# Mutating a nanobody against a Capnocytophaga helix-turn-helix protein

The target was a DNA-binding helix-turn-helix protein from Capnocytophaga, or possibly one domain of it, and the binder was a 118-residue nanobody.

Target sequence: MNNNEILERIKKIRNLRGVKQEYIALQMGMSQSTYSKIENGNQKLTFEVIEKIADVLNIPINHLTQKGIQIIL

Starting nanobody: QVQLQESGGGLVQAGGSLRLSCAASGYTYSLSNYGWYRQAPGKEREFVAAILSSGSTNYADSVKGRFTISRDNAKNTVYLQMNSLKPEDTAVYYCAAVDSGGRREIYWGQGTQVTVSS

The two are predicted to dock like this:
Amino acid sequence: MNNNEILERIKKIRNLRGVKQEYIALQMGMSQSTYSKIENGNQKLTFEVIEKIADVLNIPINHLTQKGIQIIL
Amino acid sequence: QVQLQESGGGLVQAGGSLRLSCAASGYTYSLSNYGWYRQAPGKEREFVAAILSSGSTNYADSVKGRFTISRDNAKNTVYLQMNSLKPEDTAVYYCAAVDSGGRREIYWGQGTQVTVSS
Repeated sequence: MNNNEILERIKKIRNLRGVKQEYIALQMGMSQSTYSKIENGNQKLTFEVIEKIADVLNIPINHLTQKGIQIIL
Repeated sequence: QVQLQESGGGLVQAGGSLRLSCAASGYTYSLSNYGWYRQAPGKEREFVAAILSSGSTNYADSVKGRFTISRDNAKNTVYLQMNSLKPEDTAVYYCAAVDSGGRREIYWGQGTQVTVSS
């Protein structure tokens, strides 16, 4: 999957669970503005960042990265 | 409900030190991570430091080596020791805490003013 597809899944899961960007940002030790740049594709999305986001959202990383998987509520 | 109350702000000369405290009250049993943020007039709120439930810490580059975040779990209190203060550190400092339980909420304090004179 490309990074834009991964970011779209992150946004969907975060929104469906009612999680604010500032929550994820604190769990990752960054400002909300920095997290927003990552989520909107304005900063590089590394595998380490994807792993941390999956951990914060408490989902398996393949829910973000695997083609054809259904998003879990 | 969780409430956060900061204290320890004030006026200090450049090169000086201050220690901020943030006491958490209410439903604190599910709080996991704490952070300090700051906001100067006309600027966005920026990250300063975080301390995870594991004890791991993270700092903004601008404060590394000068600021130390710590926590006292028995008192539900987080601290920010600020040394070698600079006029650029002048801001309202906010404590934040996140809940790792089912709600995944972030809680904010009301802020404490830190003013560093040259």

The starting design sat against the target's helical residues Glu22, Tyr23, Leu26 and Gln27 and the loop beyond them. Its CDR3 covered the helix through Val98, Asp99, Arg104 and Ile106, while Asn33 in CDR1 hydrogen-bonded to target Gln27. Framework Tyr37 and Trp108 met target Leu26 and Glu22, respectively, and framework Phe47 lay along the target's Gly29–Ser31 loop.

All structures and effects on binding described here were computed, and none has been tested experimentally. Numbering is sequential along each chain rather than by an antibody scheme. Every mutation was in the nanobody, and each variant was built on the best design so far, called the working design.

## Alanine 96 to serine, serine 100 to glycine

In CDR3, Ala96 grazed target Leu26 and Ser100 grazed target Tyr23. The predicted verdict on binding was unfavorable, and the starting design stayed. The variant could not be placed reliably. Such light contacts explain little, although glycine may have loosened the loop.

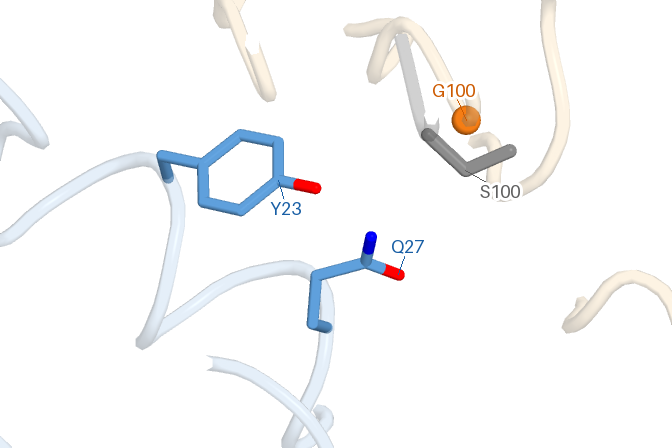
Serine 100 to glycine, overlaid on the earlier pose near Tyr23 and Gln27, with the old side chain gray, the new orange and target residues blue. These views use one predicted model apiece and draw its polar contacts as dashes; the text goes by what most predictions agree on, which may be fewer bonds.

## Tyrosine 34 to aspartate, isoleucine 106 to threonine

Tyr34 in CDR1 only brushed target Leu26, whereas Ile106 packed against target Glu22 and Leu26. The variant was predicted to underperform the working design and was dropped. No dependable pose emerged. Both mutations exchanged nonpolar surface for smaller, polar groups, probably a poor match for leucine.

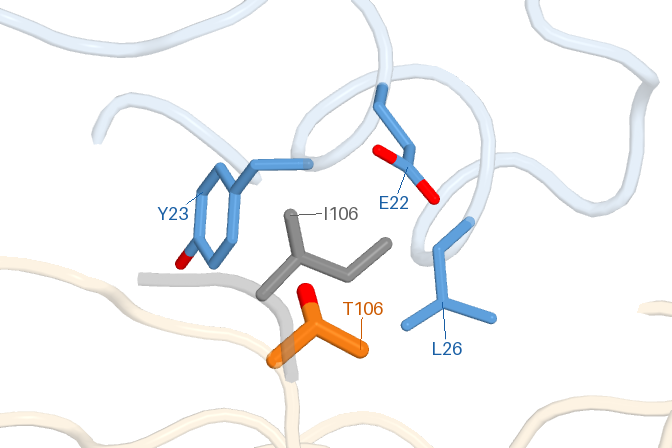
Isoleucine 106 to threonine beside target Glu22, Tyr23 and Leu26.

## Tyrosine 34 to phenylalanine, glycine 35 to aspartate, arginine 104 to leucine

Tyr34 and Gly35 lay at the margin of target Leu26. Arg104 rested on target Val19 and Tyr23, close to the like charge of target Arg17. Predicted binding was diminished, and the set was discarded. Its placement was uncertain. Leucine removed the repulsion, but a charge at the tightly confined position 35 may have cost more.

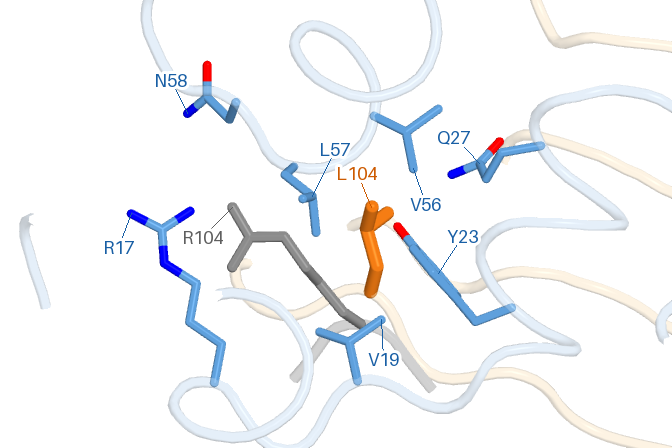
Arginine 104 to leucine, overlaid on the earlier pose near target Arg17, Val19 and Tyr23.

## Asparagine 33 to glutamine, glutamate 105 to tyrosine

Asn33 hydrogen-bonded to target Gln27, while Glu105 scarcely reached target Tyr23. In the model, the pair likely disfavored complex formation, and it was not kept. The binding mode was unresolved. Glutamine retains the amide but holds it farther out, possibly spoiling the bond's geometry.

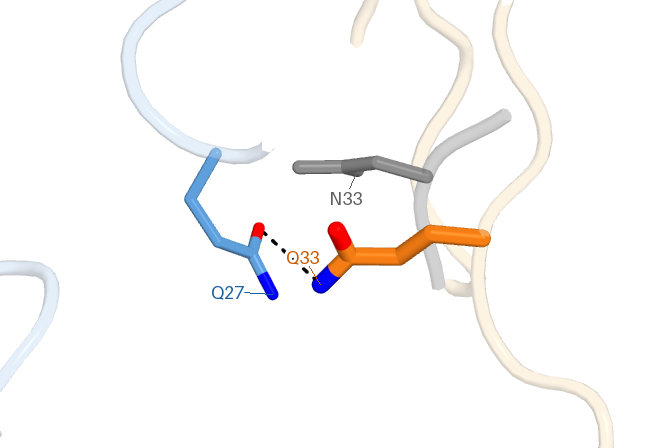
Asparagine 33 to glutamine beside target Gln27.

## Tyrosine 34 to serine, glycine 35 to serine

Both original residues made only glancing contact with target Leu26. The computed verdict was unfavorable, leaving the working design unchanged. No convincing complex was obtained. Given how little these residues touched, the mutations may have disturbed the nanobody's own packing.

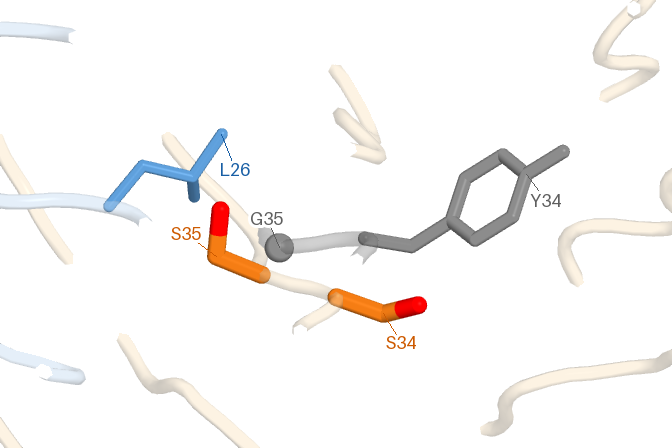
Tyrosine 34 and glycine 35, each changed to serine, near target Leu26.

## Valine 98 to leucine, aspartate 99 to asparagine

Val98 nestled against target Tyr23, Leu26 and Gln27, and the backbone of Asp99 hydrogen-bonded to target Tyr23. This variant fell below the working design in the predictions and was set aside. It had no trustworthy pose. Asparagine could in principle keep a backbone bond, so crowding by leucine is a plausible, unproven cause.

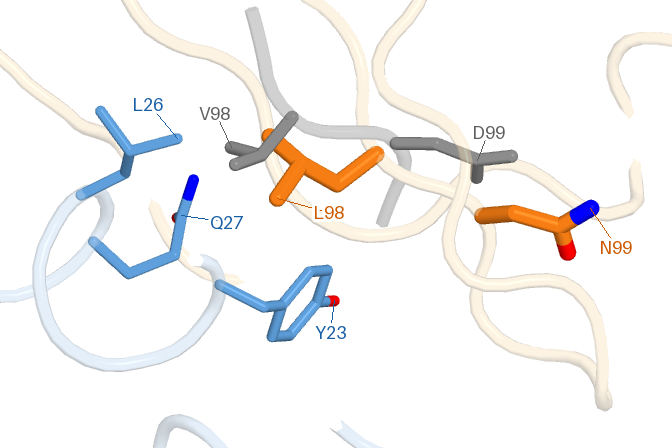
Valine 98 to leucine and aspartate 99 to asparagine against target Tyr23, Leu26 and Gln27.

## Asparagine 58 to serine, arginine 104 to phenylalanine, glutamate 105 to isoleucine

The nanobody's Asn58, in CDR2, hydrogen-bonded to the backbone of target Gly29. Arg104 lay on target Val19 and Tyr23 near Arg17, and Glu105 skimmed Tyr23. Predicted binding was greatly enhanced, and this became the working design.

Phe104 packed against target Arg17, Val19, Tyr23 and Leu57, while Ser58 kept the hydrogen bond and Ile105 stayed peripheral. The Asp99 backbone gained a bond to target Gln27, although Phe47 lost target Gly29 and Ile106 lost target Leu26. Replacing a repelled charge with a ring on a largely nonpolar patch probably helped, but the three mutations shared the result.

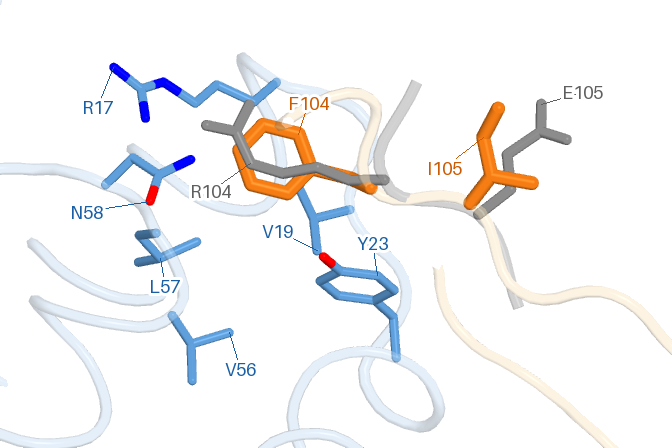
Arginine 104 to phenylalanine and glutamate 105 to isoleucine near target Arg17, Val19, Tyr23 and Leu57.

## Asparagine 33 to tyrosine, alanine 97 to valine, isoleucine 105 to phenylalanine

Asn33 bonded to target Gln27, whereas Ala97 and Ile105 lightly touched target Leu26 and Tyr23, respectively. The set was predicted to strongly disfavor complex formation and was abandoned. The model found no settled arrangement. All three side chains grew, and tyrosine also replaced a hydrogen-bonding amide, so crowding or a lost bond could be responsible.

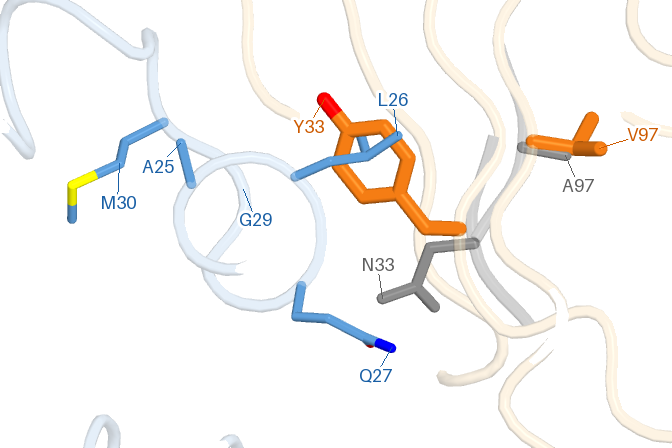
Asparagine 33 to tyrosine and alanine 97 to valine, overlaid on the earlier pose near target Leu26 and Gln27.

## Leucine 52 to threonine, isoleucine 105 to threonine

Leu52 in CDR2 brushed target Leu26, Gln27 and Gly29, and Ile105 brushed target Tyr23. The predicted verdict was favorable, and both mutations were carried forward.

Thr52 grazed only target Gly29, and Thr105 remained marginal. Ala50 now packed on target Gly29 and Ile106 on target Tyr23, while the hydrogen bonds from Asn33 to target Gln27 and Asp99 to target Tyr23 disappeared. A smaller residue at 52 may have let the target loop settle closer, though the contacts gave a mixed picture.

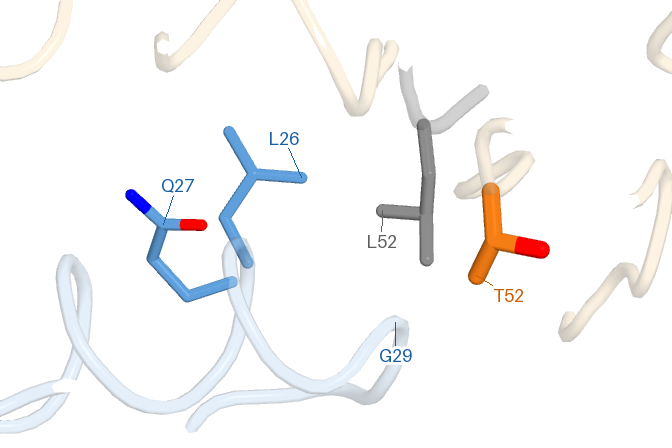
Leucine 52 to threonine near target Leu26, Gln27 and Gly29.

## Valine 98 to proline

Val98 sat against target Tyr23, Leu26 and Gln27. The variant was predicted to outperform the working design and replaced it. Pro98 held the same partners, the Asp99 backbone regained its bond to target Tyr23, and Ile106 returned to target Leu26. Proline restricts backbone rotation, so it may have held CDR3 in a shape suited to the helix.

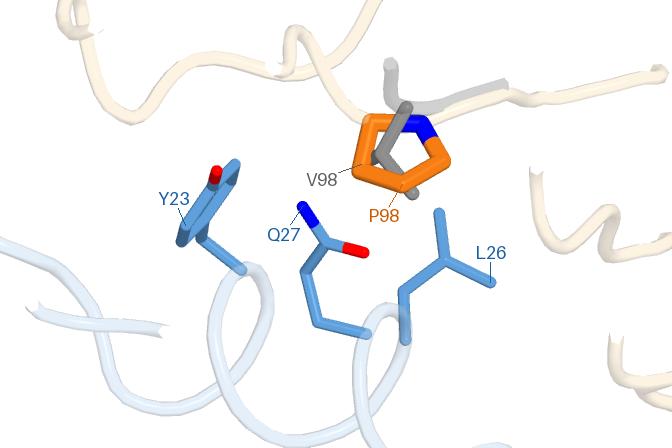
Valine 98 to proline against target Tyr23, Leu26 and Gln27.

## Serine 30 to glycine, phenylalanine 104 to arginine, threonine 105 to glutamate

The nanobody's Ser30 had no lasting target contact. Phe104 covered target Val19, Tyr23 and Leu57, and Thr105 grazed Tyr23. Modeled binding was diminished, so the working design stood.

Gly30 and Glu105 contributed little contact. Arg104 packed on target Val19 and Tyr23 and hydrogen-bonded to the backbone of Leu57, but again approached target Arg17. Repulsion and the loss of the ring probably outweighed the new bond.

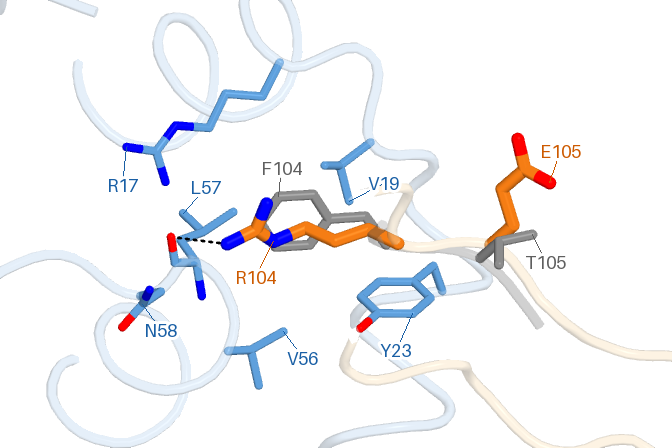
Phenylalanine 104 to arginine and threonine 105 to glutamate near target Arg17, Val19, Tyr23 and Leu57.

## Threonine 105 to isoleucine

Thr105 lay at the edge of target Tyr23. The mutation likely left modeled complex formation about the same, and threonine was retained. Isoleucine touched the ring just as lightly. This indifference suggested that the earlier gain from the two threonines owed more to position 52.

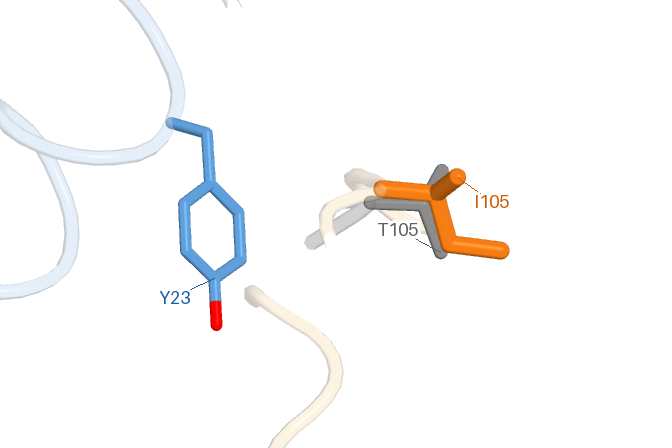
Threonine 105 to isoleucine beside target Tyr23.

## Asparagine 33 to tyrosine

In the current working design, Asn33 hydrogen-bonded to the backbone of target Leu26 and Gln27 and packed on Gln27. The computed verdict was strongly unfavorable, and asparagine stayed. This mutation alone was enough to leave the pose undetermined. A large ring probably could not fit where the short amide met the target backbone.

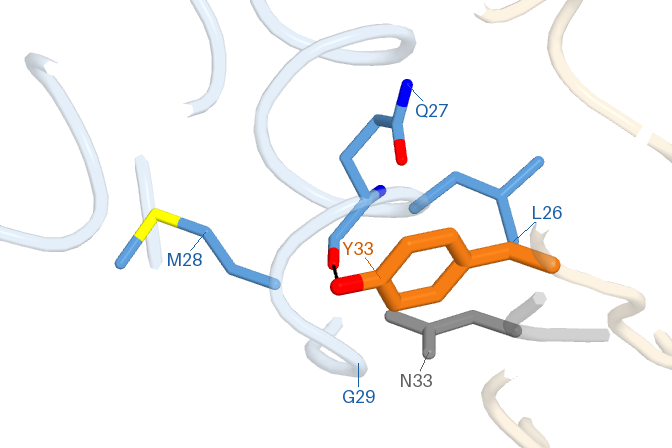
Asparagine 33 to tyrosine near target Leu26, Gln27, Met28 and Gly29.

## Phenylalanine 104 to valine

Phe104 spanned target Val19, Tyr23 and Leu57. The variant was predicted to trail the working design and was not adopted. Valine kept target Val19 and Tyr23 but no longer packed on Leu57. Nonpolar character alone was apparently insufficient, and the side chain also needed reach.

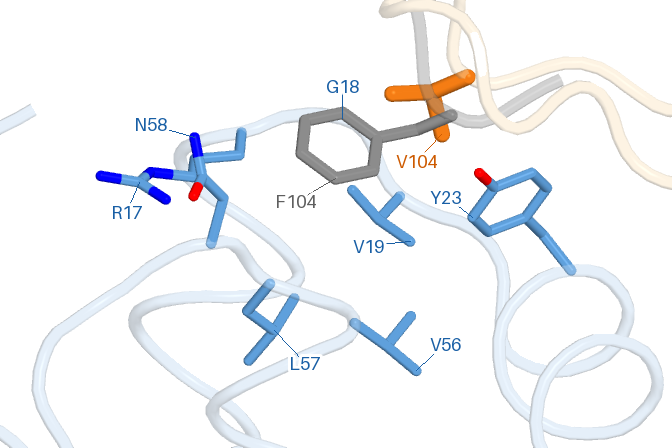
Phenylalanine 104 to valine near target Val19, Tyr23 and Leu57.

## Asparagine 33 to methionine, threonine 105 to tyrosine, isoleucine 106 to histidine

Asn33 bonded to the target backbone, Thr105 skimmed target Tyr23, and Ile106 packed on target Glu22, Tyr23 and Leu26. Predicted binding was sharply diminished, and the set was rejected. No reliable complex formed in the model. Methionine cannot reproduce the amide's hydrogen bonds, and histidine is more polar than isoleucine, so either could have contributed.

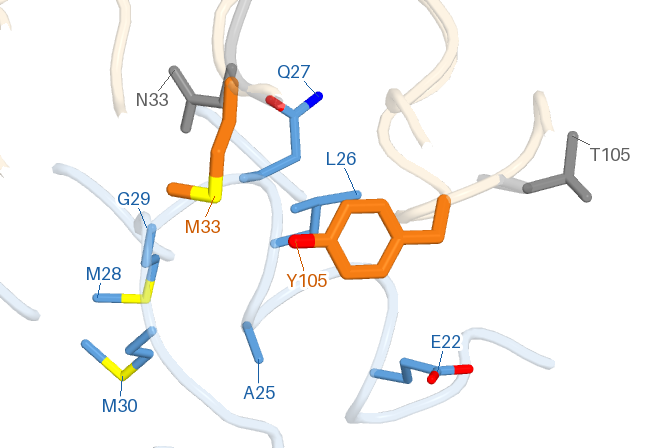
Asparagine 33 to methionine and threonine 105 to tyrosine, overlaid on the earlier pose near target Glu22, Leu26 and Gln27.

## Threonine 52 to methionine, proline 98 to valine, phenylalanine 104 to tyrosine

Thr52 grazed target Met28 and Gly29, Pro98 lay on the target helix, and Phe104 covered target Val19, Tyr23 and Leu57. The combination was predicted to strongly disfavor complex formation, and none of it was kept.

Met52 packed on target Gly29, and Val98 kept proline's partners. Tyr104 retained the ring's packing, also contacted target Arg17, and hydrogen-bonded to Arg17 and the Leu57 backbone. Ser32 gained a bond to target Gln27. However, Ala50 lost target Gly29, and Ile106 lost target Tyr23 and Leu26. Losing proline and enlarging residue 52 may have unsettled the fit despite the added bonds; tyrosine's own effect was not isolated.

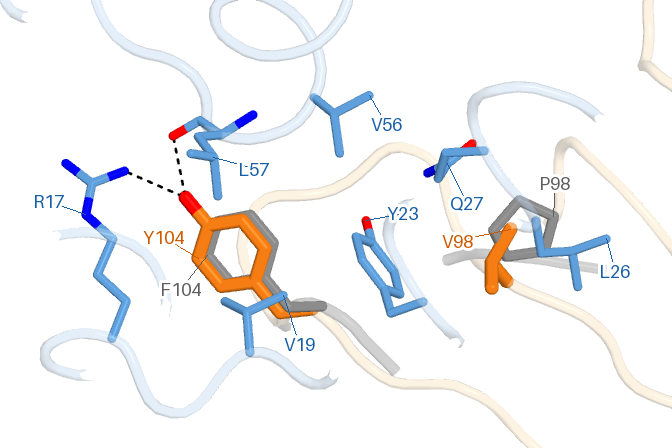
Phenylalanine 104 to tyrosine and proline 98 to valine near target Arg17, Tyr23, Leu26 and Leu57.

## Asparagine 33 to aspartate, aspartate 99 to tyrosine

Asn33 bonded to the backbone of target Leu26 and Gln27, and Asp99 used its own backbone to bond to target Tyr23. The predicted verdict was strongly unfavorable, so both original residues remained. The pose was indeterminate. Aspartate matches asparagine in size but cannot donate hydrogen bonds to backbone carbonyls, a possible cause alongside the bulk of Tyr99.

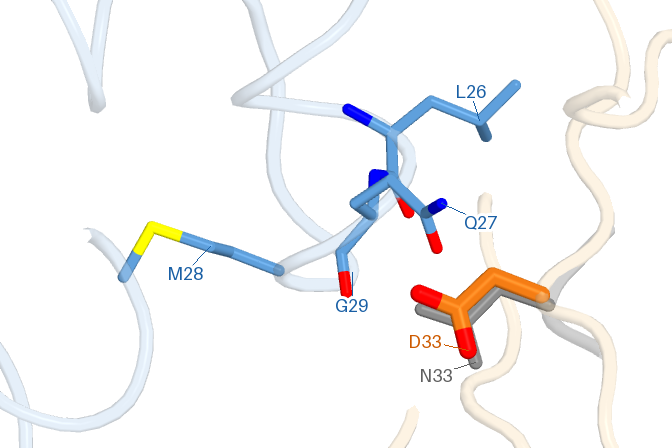
Asparagine 33 to aspartate, overlaid on the earlier pose near target Leu26 and Gln27.

## Threonine 52 to arginine, aspartate 99 to tyrosine, threonine 105 to valine

Thr52 brushed target Met28 and Gly29, while Asp99 bonded to target Tyr23 and Thr105 grazed it. The variant ranked far below the working design in the predictions and was dropped. Arg52 hydrogen-bonded to the backbone of target Met28, Tyr99 preserved the backbone bond, and Val105 stayed marginal. These contacts did not explain the decline.

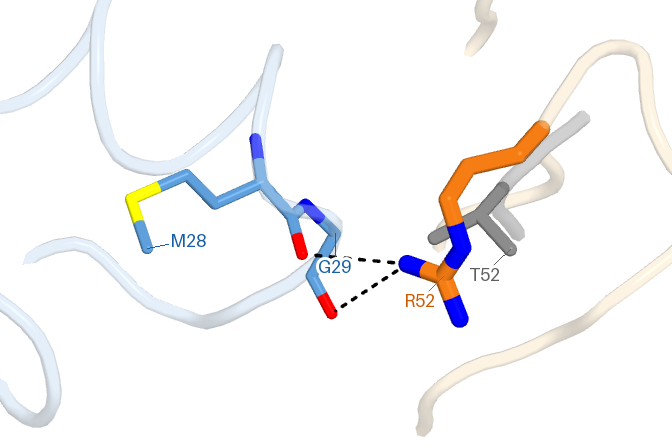
Threonine 52 to arginine beside target Met28 and Gly29.

## Proline 98 to isoleucine

Pro98 packed against target Tyr23, Leu26 and Gln27. Computed binding was greatly diminished, and proline was retained. The variant could not be positioned with confidence. Isoleucine removed the backbone constraint and added bulk, probably more than a site that accommodated valine could accept.

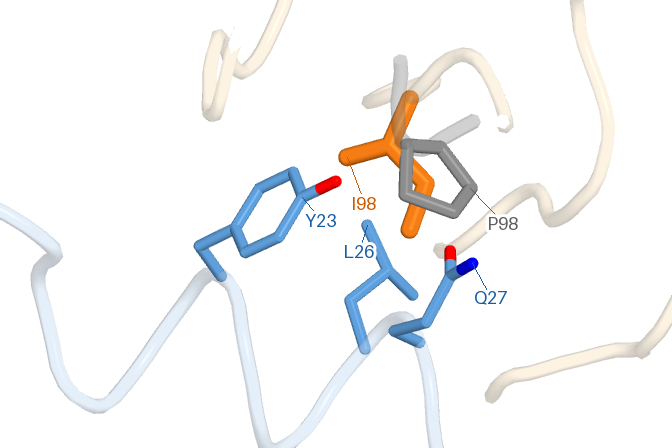
Proline 98 to isoleucine against target Tyr23, Leu26 and Gln27.

## The final design

The best design overall carried leucine 52 to threonine, asparagine 58 to serine, valine 98 to proline, arginine 104 to phenylalanine and glutamate 105 to threonine. It was predicted to bind far better than the start, with a confidently modeled interface.

Final nanobody: QVQLQESGGGLVQAGGSLRLSCAASGYTYSLSNYGWYRQAPGKEREFVAAITSSGSTSYADSVKGRFTISRDNAKNTVYLQMNSLKPEDTAVYYCAAPDSGGRFTIYWGQGTQVTVSS

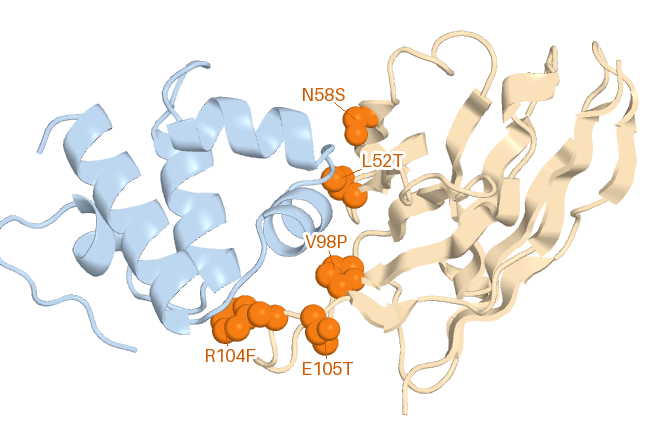
The final complex, with the target pale blue, the nanobody pale orange and side chains that differ from the start as orange spheres.

## What this target wants from a binder

The predictions favored close, largely nonpolar coverage of target Tyr23, Leu26 and Gln27, with compact proline at nanobody position 98, isoleucine at 106 and a backbone hydrogen bond from Asp99 to Tyr23. At 104 they favored phenylalanine, neutral beside target Arg17 and long enough to span target Val19, Tyr23 and Leu57. At 33 they favored asparagine's short amide against the target backbone, and every variant replacing it fared worse.

Along the target's Gly29–Ser31 loop, the preferred design used small residues, Ala50, Thr52 and Ser58, together with framework Phe47. Target Glu22 met Trp108 and formed a salt bridge with Arg45. Position 105 was peripheral and accepted threonine or isoleucine about equally.

The predictions argued against added bulk at 33 or 98 and against a short or positively charged side chain at 104. Variants with long residues at 52, tyrosine at 99, polar residues at 106 or changes at 34 and 35 also fared worse, although always in combination with other mutations. Extra hydrogen bonds did not by themselves signal better predicted binding.